We started from a nanobody of 126 residues, modelled against a Phage-Barnase-EndoU-ColicinE5/D-RelE like nuclease 2 domain-containing protein, with its CDR3 lying along a target strand and its CDR2 alongside.

The starting design was: EVQLVESGGGLVQPGGSLRLSCAASGRTFSIAFMAWYRQAPGKGRELVAGIFLFDVFIYADSVKGRFTISRDNAKNTLYLQMNSLRPEDTAVYYCVAGLKGRGMIVVYNFANAPYWGQGTLVTVSS

The target, possibly a single domain of that protein, was: MELEEPVLKILRKKYQPSSFIETHCNRYDMAFKTDKEGDAIVLVLGRKDDTGHIKGERFTRRLRQMANGRIVKEYWEHKGKAS

A model of the two together, with the target as the first chain:
């Protein structure tokens, strides 16, 4: 399951560090956590139910590195359903 | 409004355990996050552990593996199970909460919690 570009655009922005952010994108509700640098690192993407919980899928930001240590590609790894 | 009442503090020997409770009342359906802060004598307040909406847990490095935060939504109660206690865990422990925000983007941060309990003292000493 790959994230669509509108979602990725939101995740690439800089946010308040060490925070939890709720927003939406098209038909999706989004919730994500930021690290000390203000970068999104964990995402839940889905739809809120009547209790306000997002029923959906969890993703974690990953970095792929070249043998020389240079970062080649950022991607979001699907981790399954949010609990 | 939300009111928070902590309990479960006390005197315990090093290596012992305590379970803190925080009962929430009032507009509890509107709560978006809850957390525990602590303040040792002569020091600032520091985050111990927190929970966001969908059970996203955050722990201070100093308590990882020893403390477990949990929330009983039916009882509107936040818990902190503290194991393997050390003298440096001695502090007043505060329960904090924040409400669900509105708007296109809502940012939550434990340090800006609008609701704080009165605190419960934990003393770890021989």
């Amino acid at each position: 399951m790959e994230l669509e570009e509108p979602v990725l655009k939101i995740l690439r922005k800089k946010y308040q560090p060490s925070s939890f952010i709720e927003t939406h994108c098209n038909r999706y509700d989004m919730a994500f956590k930021t690290d000390k640098e203000g970068d999104a690192i964990v995402l839940v993407l889905g739809r809120k139910d009547d209790t306000g919980h997002i029923k959906g899928e969890r993703f974690t930001r990953r970095l792929r590195q070249m043998a020389n240590g240079r970062i080649v590609k950022e991607y979001w790894e699907h981790k399954g359903k949010a609990s | 409004e939300v009111q928070l009442v902590e309990s479960g503090g006390g005197l315990v020997q090093p290596g012992g355990s305590l379970r803190l409770s925080c009962a929430a009342s009032g507009r509890t359906f509107s709560i978006a996050f809850m957390a525990w802060y602590r303040q040792a004598p002569g020091k600032g307040r520091e985050l111990v552990a927190g929970i966001f909406l969908f059970d996203v847990f955050i722990y201070a490095d100093s308590v990882k593996g020893r403390f477990t935060i949990s929330r009983d939504n039916a009882k509107n109660t936040l818990y902190l199970q503290m194991n393997s206690l050390r003298p440096e865990d001695t502090a007043v422990y505060y329960c904090v909460a924040g409400l669900k925000g509105r708007g296109m983007i809502v940012v939550y941060n434990f340090a800006n919690a609008p609701y704080w309990g009165q605190g419960t003292l934990v003393t770890v000493s021989s």

Every structure and outcome here was computed, and none was measured. Numbering runs sequentially along each chain, without an antibody scheme.

In the binder's CDR3, V106 and Y108 paired backbone to backbone with target E22 and F20, while binder M104 and N109 added hydrogen bonds on either side. From CDR2, F52, F54 and V56 gathered around the target's F20. Each step made one change to the current lead, the best binder up to that point.

## Step 1: V106Y

Now, when it came to V106Y, predicted binding got far worse. The CDR3 valine had shared a backbone hydrogen bond with target E22. With tyrosine there was no reliable pose, so we could only suspect that a bulky ring disturbed that pairing.

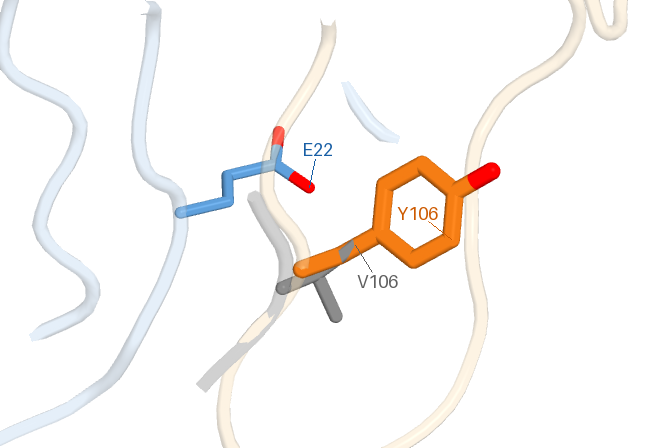
V106Y beside target E22, with the old side chain gray, the new one orange and target residues blue. Each close-up shows one of several predicted models, with close polar atoms joined by dashes; the discussion ignores those that don't recur across predictions.

## Step 2: Y108W

Next, Y108W: modelled binding deteriorated sharply against the current lead. The tyrosine had paired with the backbone of target F20, leaned on F20 and E22, and hydrogen-bonded to E22. Tryptophan gave no trustworthy pose, perhaps because it is larger and lacks the hydroxyl.

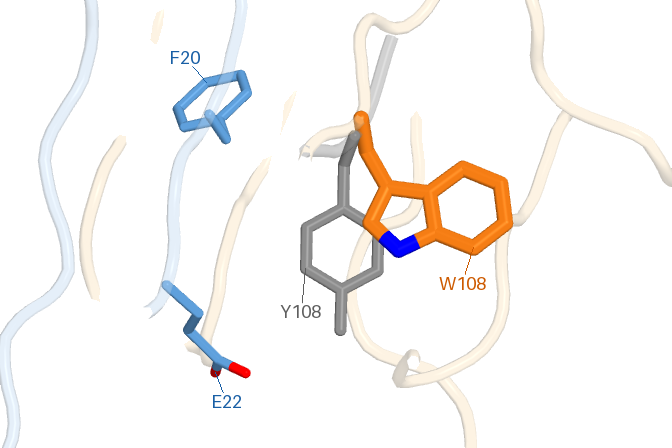
Y108W with target F20 and E22.

## Step 3: V106L

For V106L, the predicted consequence was weaker binding. Again the binder could not be placed with confidence, leaving the fate of its backbone bond to target E22 unknown. Valine branches right beside the backbone, which favors an extended strand, and leucine may have supported that shape less well. The starting design remained the current lead.

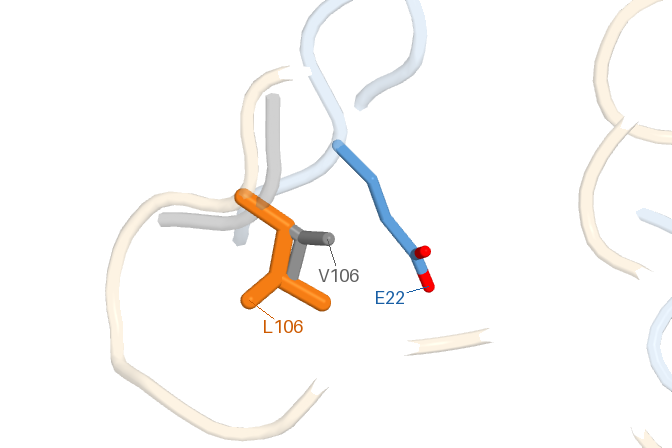
V106L next to target E22.

## Step 4: L53N

Given L53N, the model expected greatly improved binding, and this became the current lead. In CDR2, the leucine had only grazed target E22 and H53. Asparagine settled against target A31 and I54, hydrogen-bonded to the I54 backbone, and used its own backbone to bond to target H53. An amide can satisfy exposed backbone groups as leucine cannot, which plausibly explained the gain.

The pose shifted too. Binder F33 met target F20, and binder F52 reached target I21 and E22. Meanwhile binder F54 left target F20 and A31, and binder Y108 stopped resting on target E22.

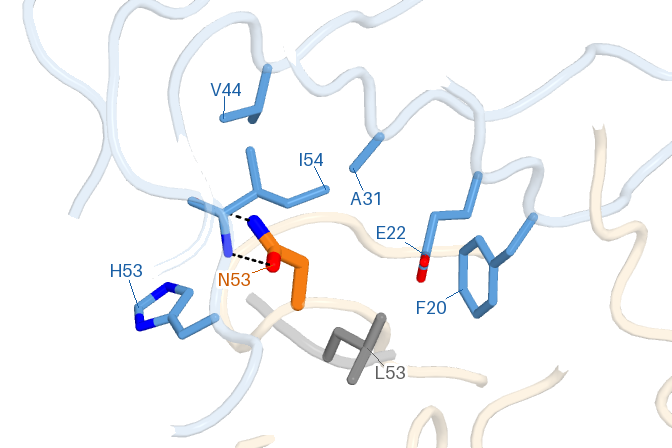
L53N among target residues including A31, H53 and I54.

## Step 5: V56I

Variant V56I came out as roughly preserving predicted affinity, and was not kept. This CDR2 valine touched target F20 and K33, and isoleucine extended that to A31 and V44. But binder I58 lost its hold on target S19 and K33, so gains and losses may have cancelled.

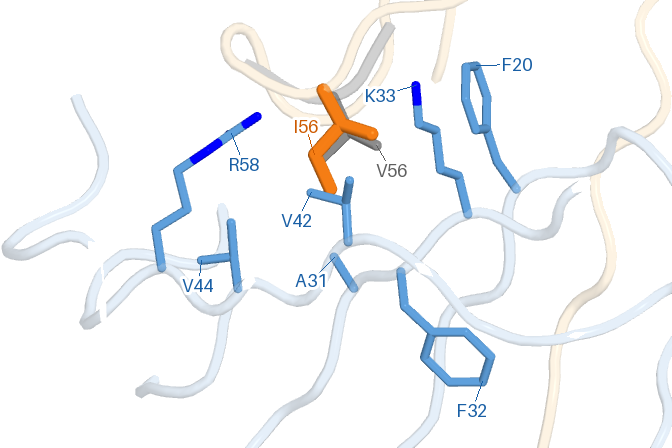
V56I with target residues including F20, A31, K33 and V44.

## Step 6: V107T

After V107T, the binder was predicted to hold on more loosely than the current lead. Threonine has nearly valine's shape, and in this CDR3 position it kept the contacts with target Q16 and I21. Elsewhere, binder F33 came off target F20, and binder F52 off target I21 and E22. Those losses, or a polar hydroxyl beside the greasy I21, could have been responsible.

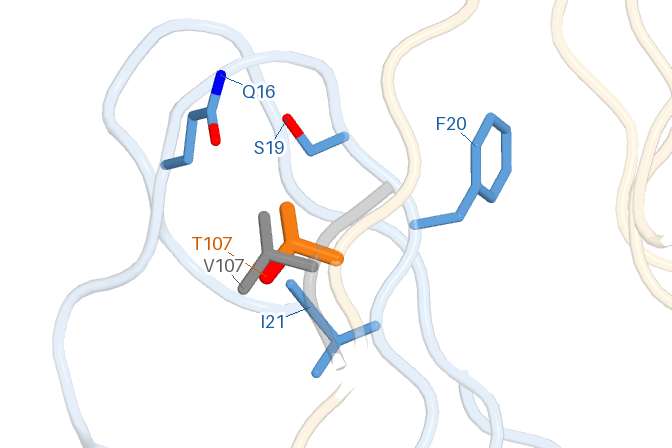
V107T with target Q16, S19, F20 and I21.

## Step 7: V106K

When it came to V106K, computed binding got worse. Lysine kept the backbone bond to target E22, lay against that residue and formed a salt bridge with it, but also brought its positive charge near target K48. Binder F33, F52 and I58 lost contact with target F20, E22 and S19, respectively. Repulsion may have offset the salt bridge, though a preference for compact, strand-forming valine would fit the tyrosine and leucine results too.

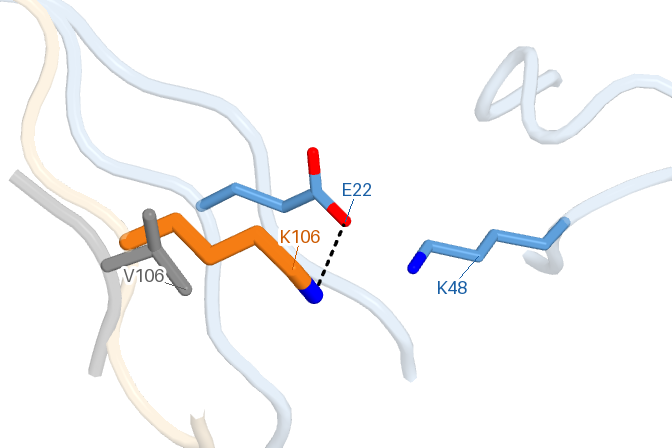
V106K with target E22 and K48.

## Step 8: V56L

Then V56L: predicted binding improved over the current lead, and the change was carried forward with L53N. Where valine had touched target F20 and K33, leucine lay against F20, A31, F32, V42 and V44. Its longer reach apparently suited this hydrophobic patch, and since isoleucine had brought no gain, shape probably mattered as well as size. The improvement came although binder F33 eased off target F20 and binder F52 left target I21.

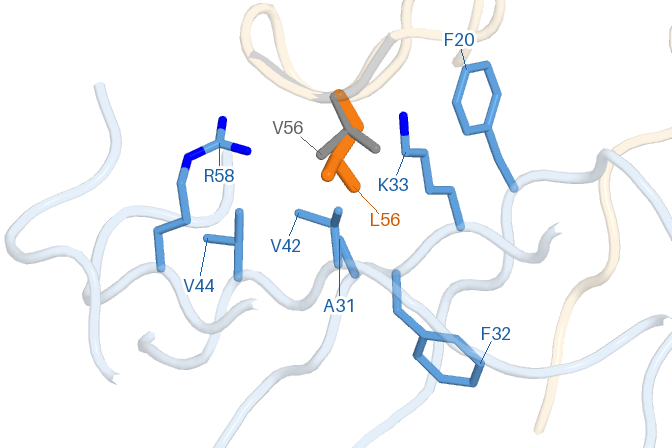
V56L with target residues including F20, A31, F32, V42 and V44.

## Step 9: L56E

For L56E, the modelled result was poorer binding. Glutamate made salt bridges with target K33 and R58, but of leucine's patch it retained only F20. Binder F52 and N53 lost target A31, and N53 also lost its bond to the target's I54 backbone. New contacts, from binder N53 to target H53 and binder F54 to target F20 and A31, did not rescue it. Covering the hydrophobic surface seemed worth more than pairing the nearby charges.

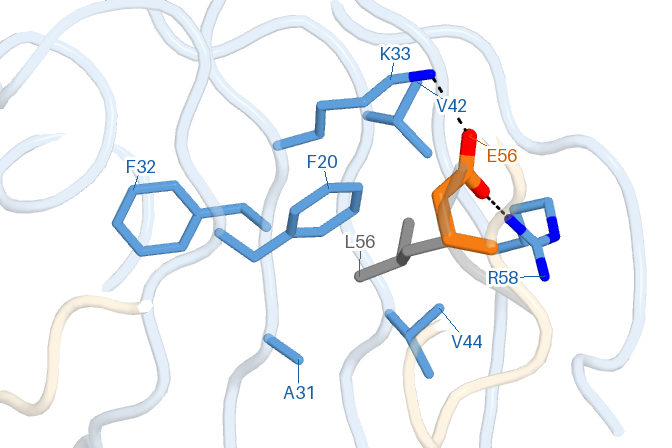
L56E with target residues including F20, K33 and R58.

## Step 10: N53D

Given N53D, the model expected diminished binding. Aspartate still hydrogen-bonded to target H53 and the I54 backbone, but rested on H53 instead of A31 and I54. Binder D55 gained target A82, while binder I58 lost target S18 and S19, and binder V107 lost target I21. A charge is costly to take out of water, so the neutral amide probably suited this partly nonpolar spot better.

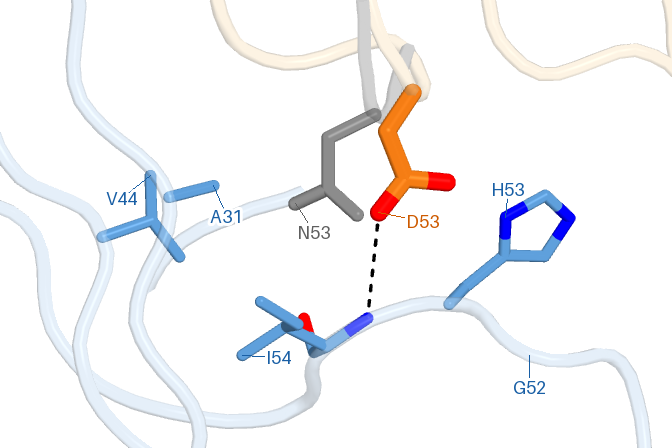
N53D with target residues including A31, H53 and I54.

## Step 11: F33K

Variant F33K was predicted to be strongly affinity-lowering. This CDR1 phenylalanine only brushed target F20, and lysine found no lasting contact. Binder K100 also lost its hydrogen bond to the backbone of target T51. The contacts hardly explained so large a drop, though the ring may have been supporting the binder's own loops.

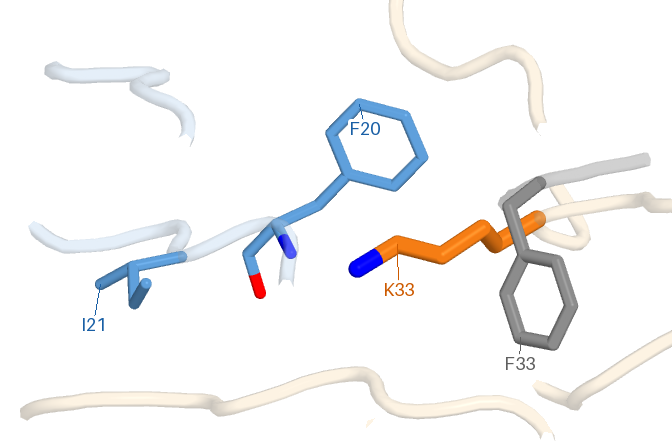
F33K with target F20 and I21.

## Step 12: F57T

After F57T, the binder's expected grip was looser than the current lead's. Either residue at this CDR2 position bonded through its backbone to target K33, and the visible loss was binder I58 parting from target S19. That left the result largely unexplained.

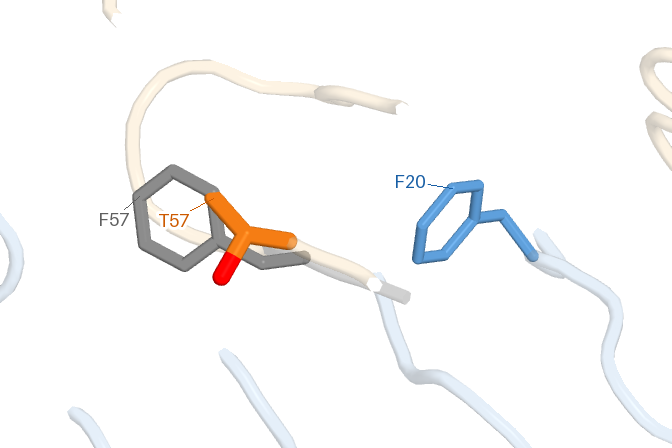
F57T shown with target F20.

## Step 13: Y108A

Now, with Y108A, predicted binding got much worse. Alanine touched only target Q16, giving up all of tyrosine's interactions with target F20 and E22. The backbone pairing with E22 passed from binder V106 to I105, binder M104 lost its bond to target T23, and binder I58 left target K33. CDR3 seemed to have slipped by a residue, suggesting that tyrosine had held it in register.

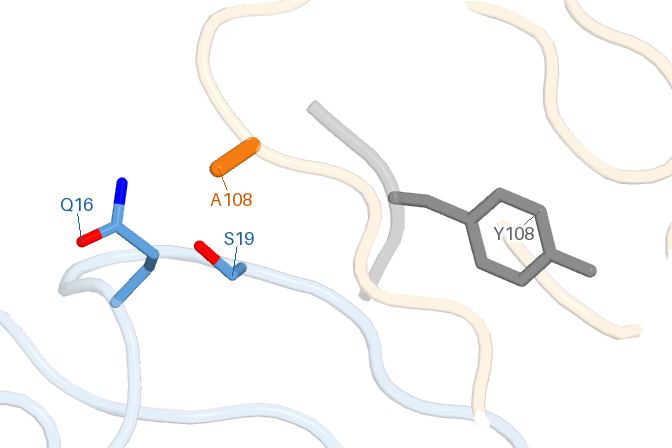
Y108A with target Q16 and S19, the old binder laid onto the new pose.

## Step 14: Y108F

On to Y108F: computed binding deteriorated steeply against the current lead. Phenylalanine kept the backbone pairing with target F20 and sat against F20 and E22, but could not hydrogen-bond to E22. Binder I58 again lost target K33. Since only the hydroxyl had been removed, its bond to the glutamate looked important, in keeping with the alanine and tryptophan results.

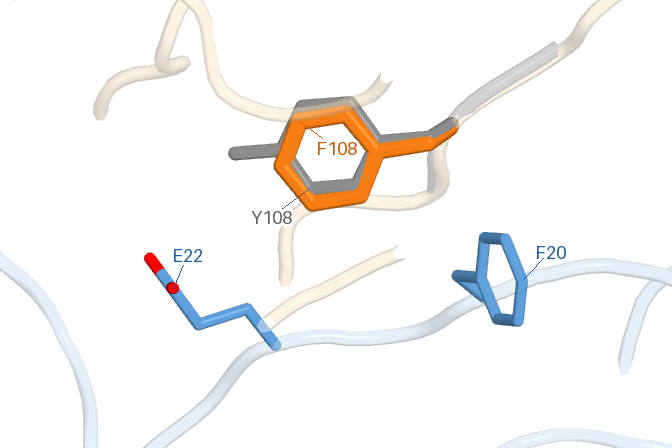
Y108F beside target F20 and E22.

## Step 15: F110P

For F110P, the predicted consequence was better binding, and the change joined the current lead. The CDR3 phenylalanine had rested on target F20, whereas proline only skimmed S18, S19 and F20. Binder N109 gained a hydrogen bond to target Q16, while binder I58 lost target K33. Proline restricts the backbone, so it may have helped by steadying the loop and positioning its neighbor.

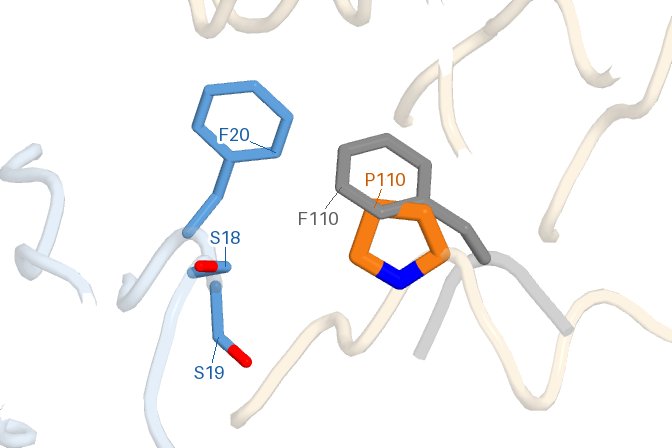
F110P with target S18, S19 and F20.

## Step 16: I51F

Given I51F, the model expected essentially unaltered binding, so the current lead stood. Both side chains at this CDR2 position scarcely reached target F20. Binder F54 picked up target S83 and binder D55 formed a salt bridge with target R58, while binder F52 lost target E22, apparently an even trade.

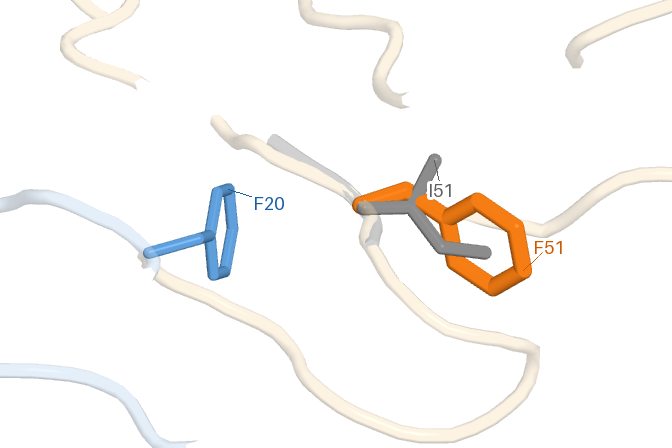
I51F shown with target F20.

## What the predictions favored

The best design overall carried L53N, V56L and F110P. It was predicted to bind far better than the start, with a confidently modelled interface.

Its sequence was: EVQLVESGGGLVQPGGSLRLSCAASGRTFSIAFMAWYRQAPGKGRELVAGIFNFDLFIYADSVKGRFTISRDNAKNTLYLQMNSLRPEDTAVYYCVAGLKGRGMIVVYNPANAPYWGQGTLVTVSS

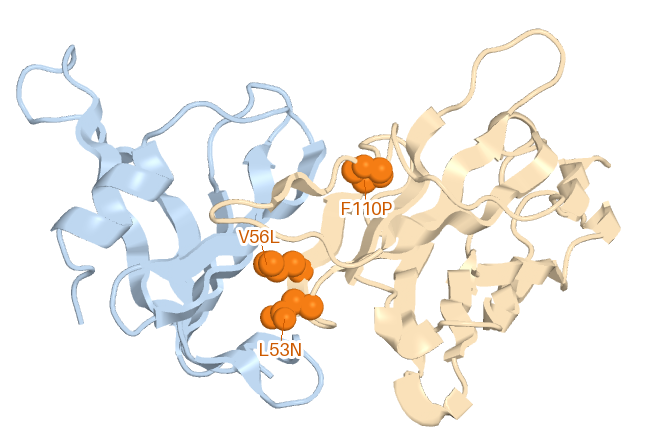
The whole final complex, target pale blue and binder pale orange, with side chains that differ from the start as orange spheres.

So what did this target want? The predictions favored a CDR3 paired along the target strand from F20 to T23. That meant valines at binder positions 106 and 107, a tyrosine at 108 offering its ring to target F20 and its hydroxyl to target E22, and proline over phenylalanine at 110. In the binder's CDR2, they favored a neutral amide at 53 for the target's I54 backbone, and leucine at 56 for the hydrophobic patch around target F20, A31 and V44.

They argued against charges at binder positions 33, 53, 56 and 106, even where salt bridges formed, and against larger residues at 106, threonine at 107 and every replacement tried for Y108. They also favored keeping binder F33 and F57, whose rings seemed to matter more than their direct contacts suggested.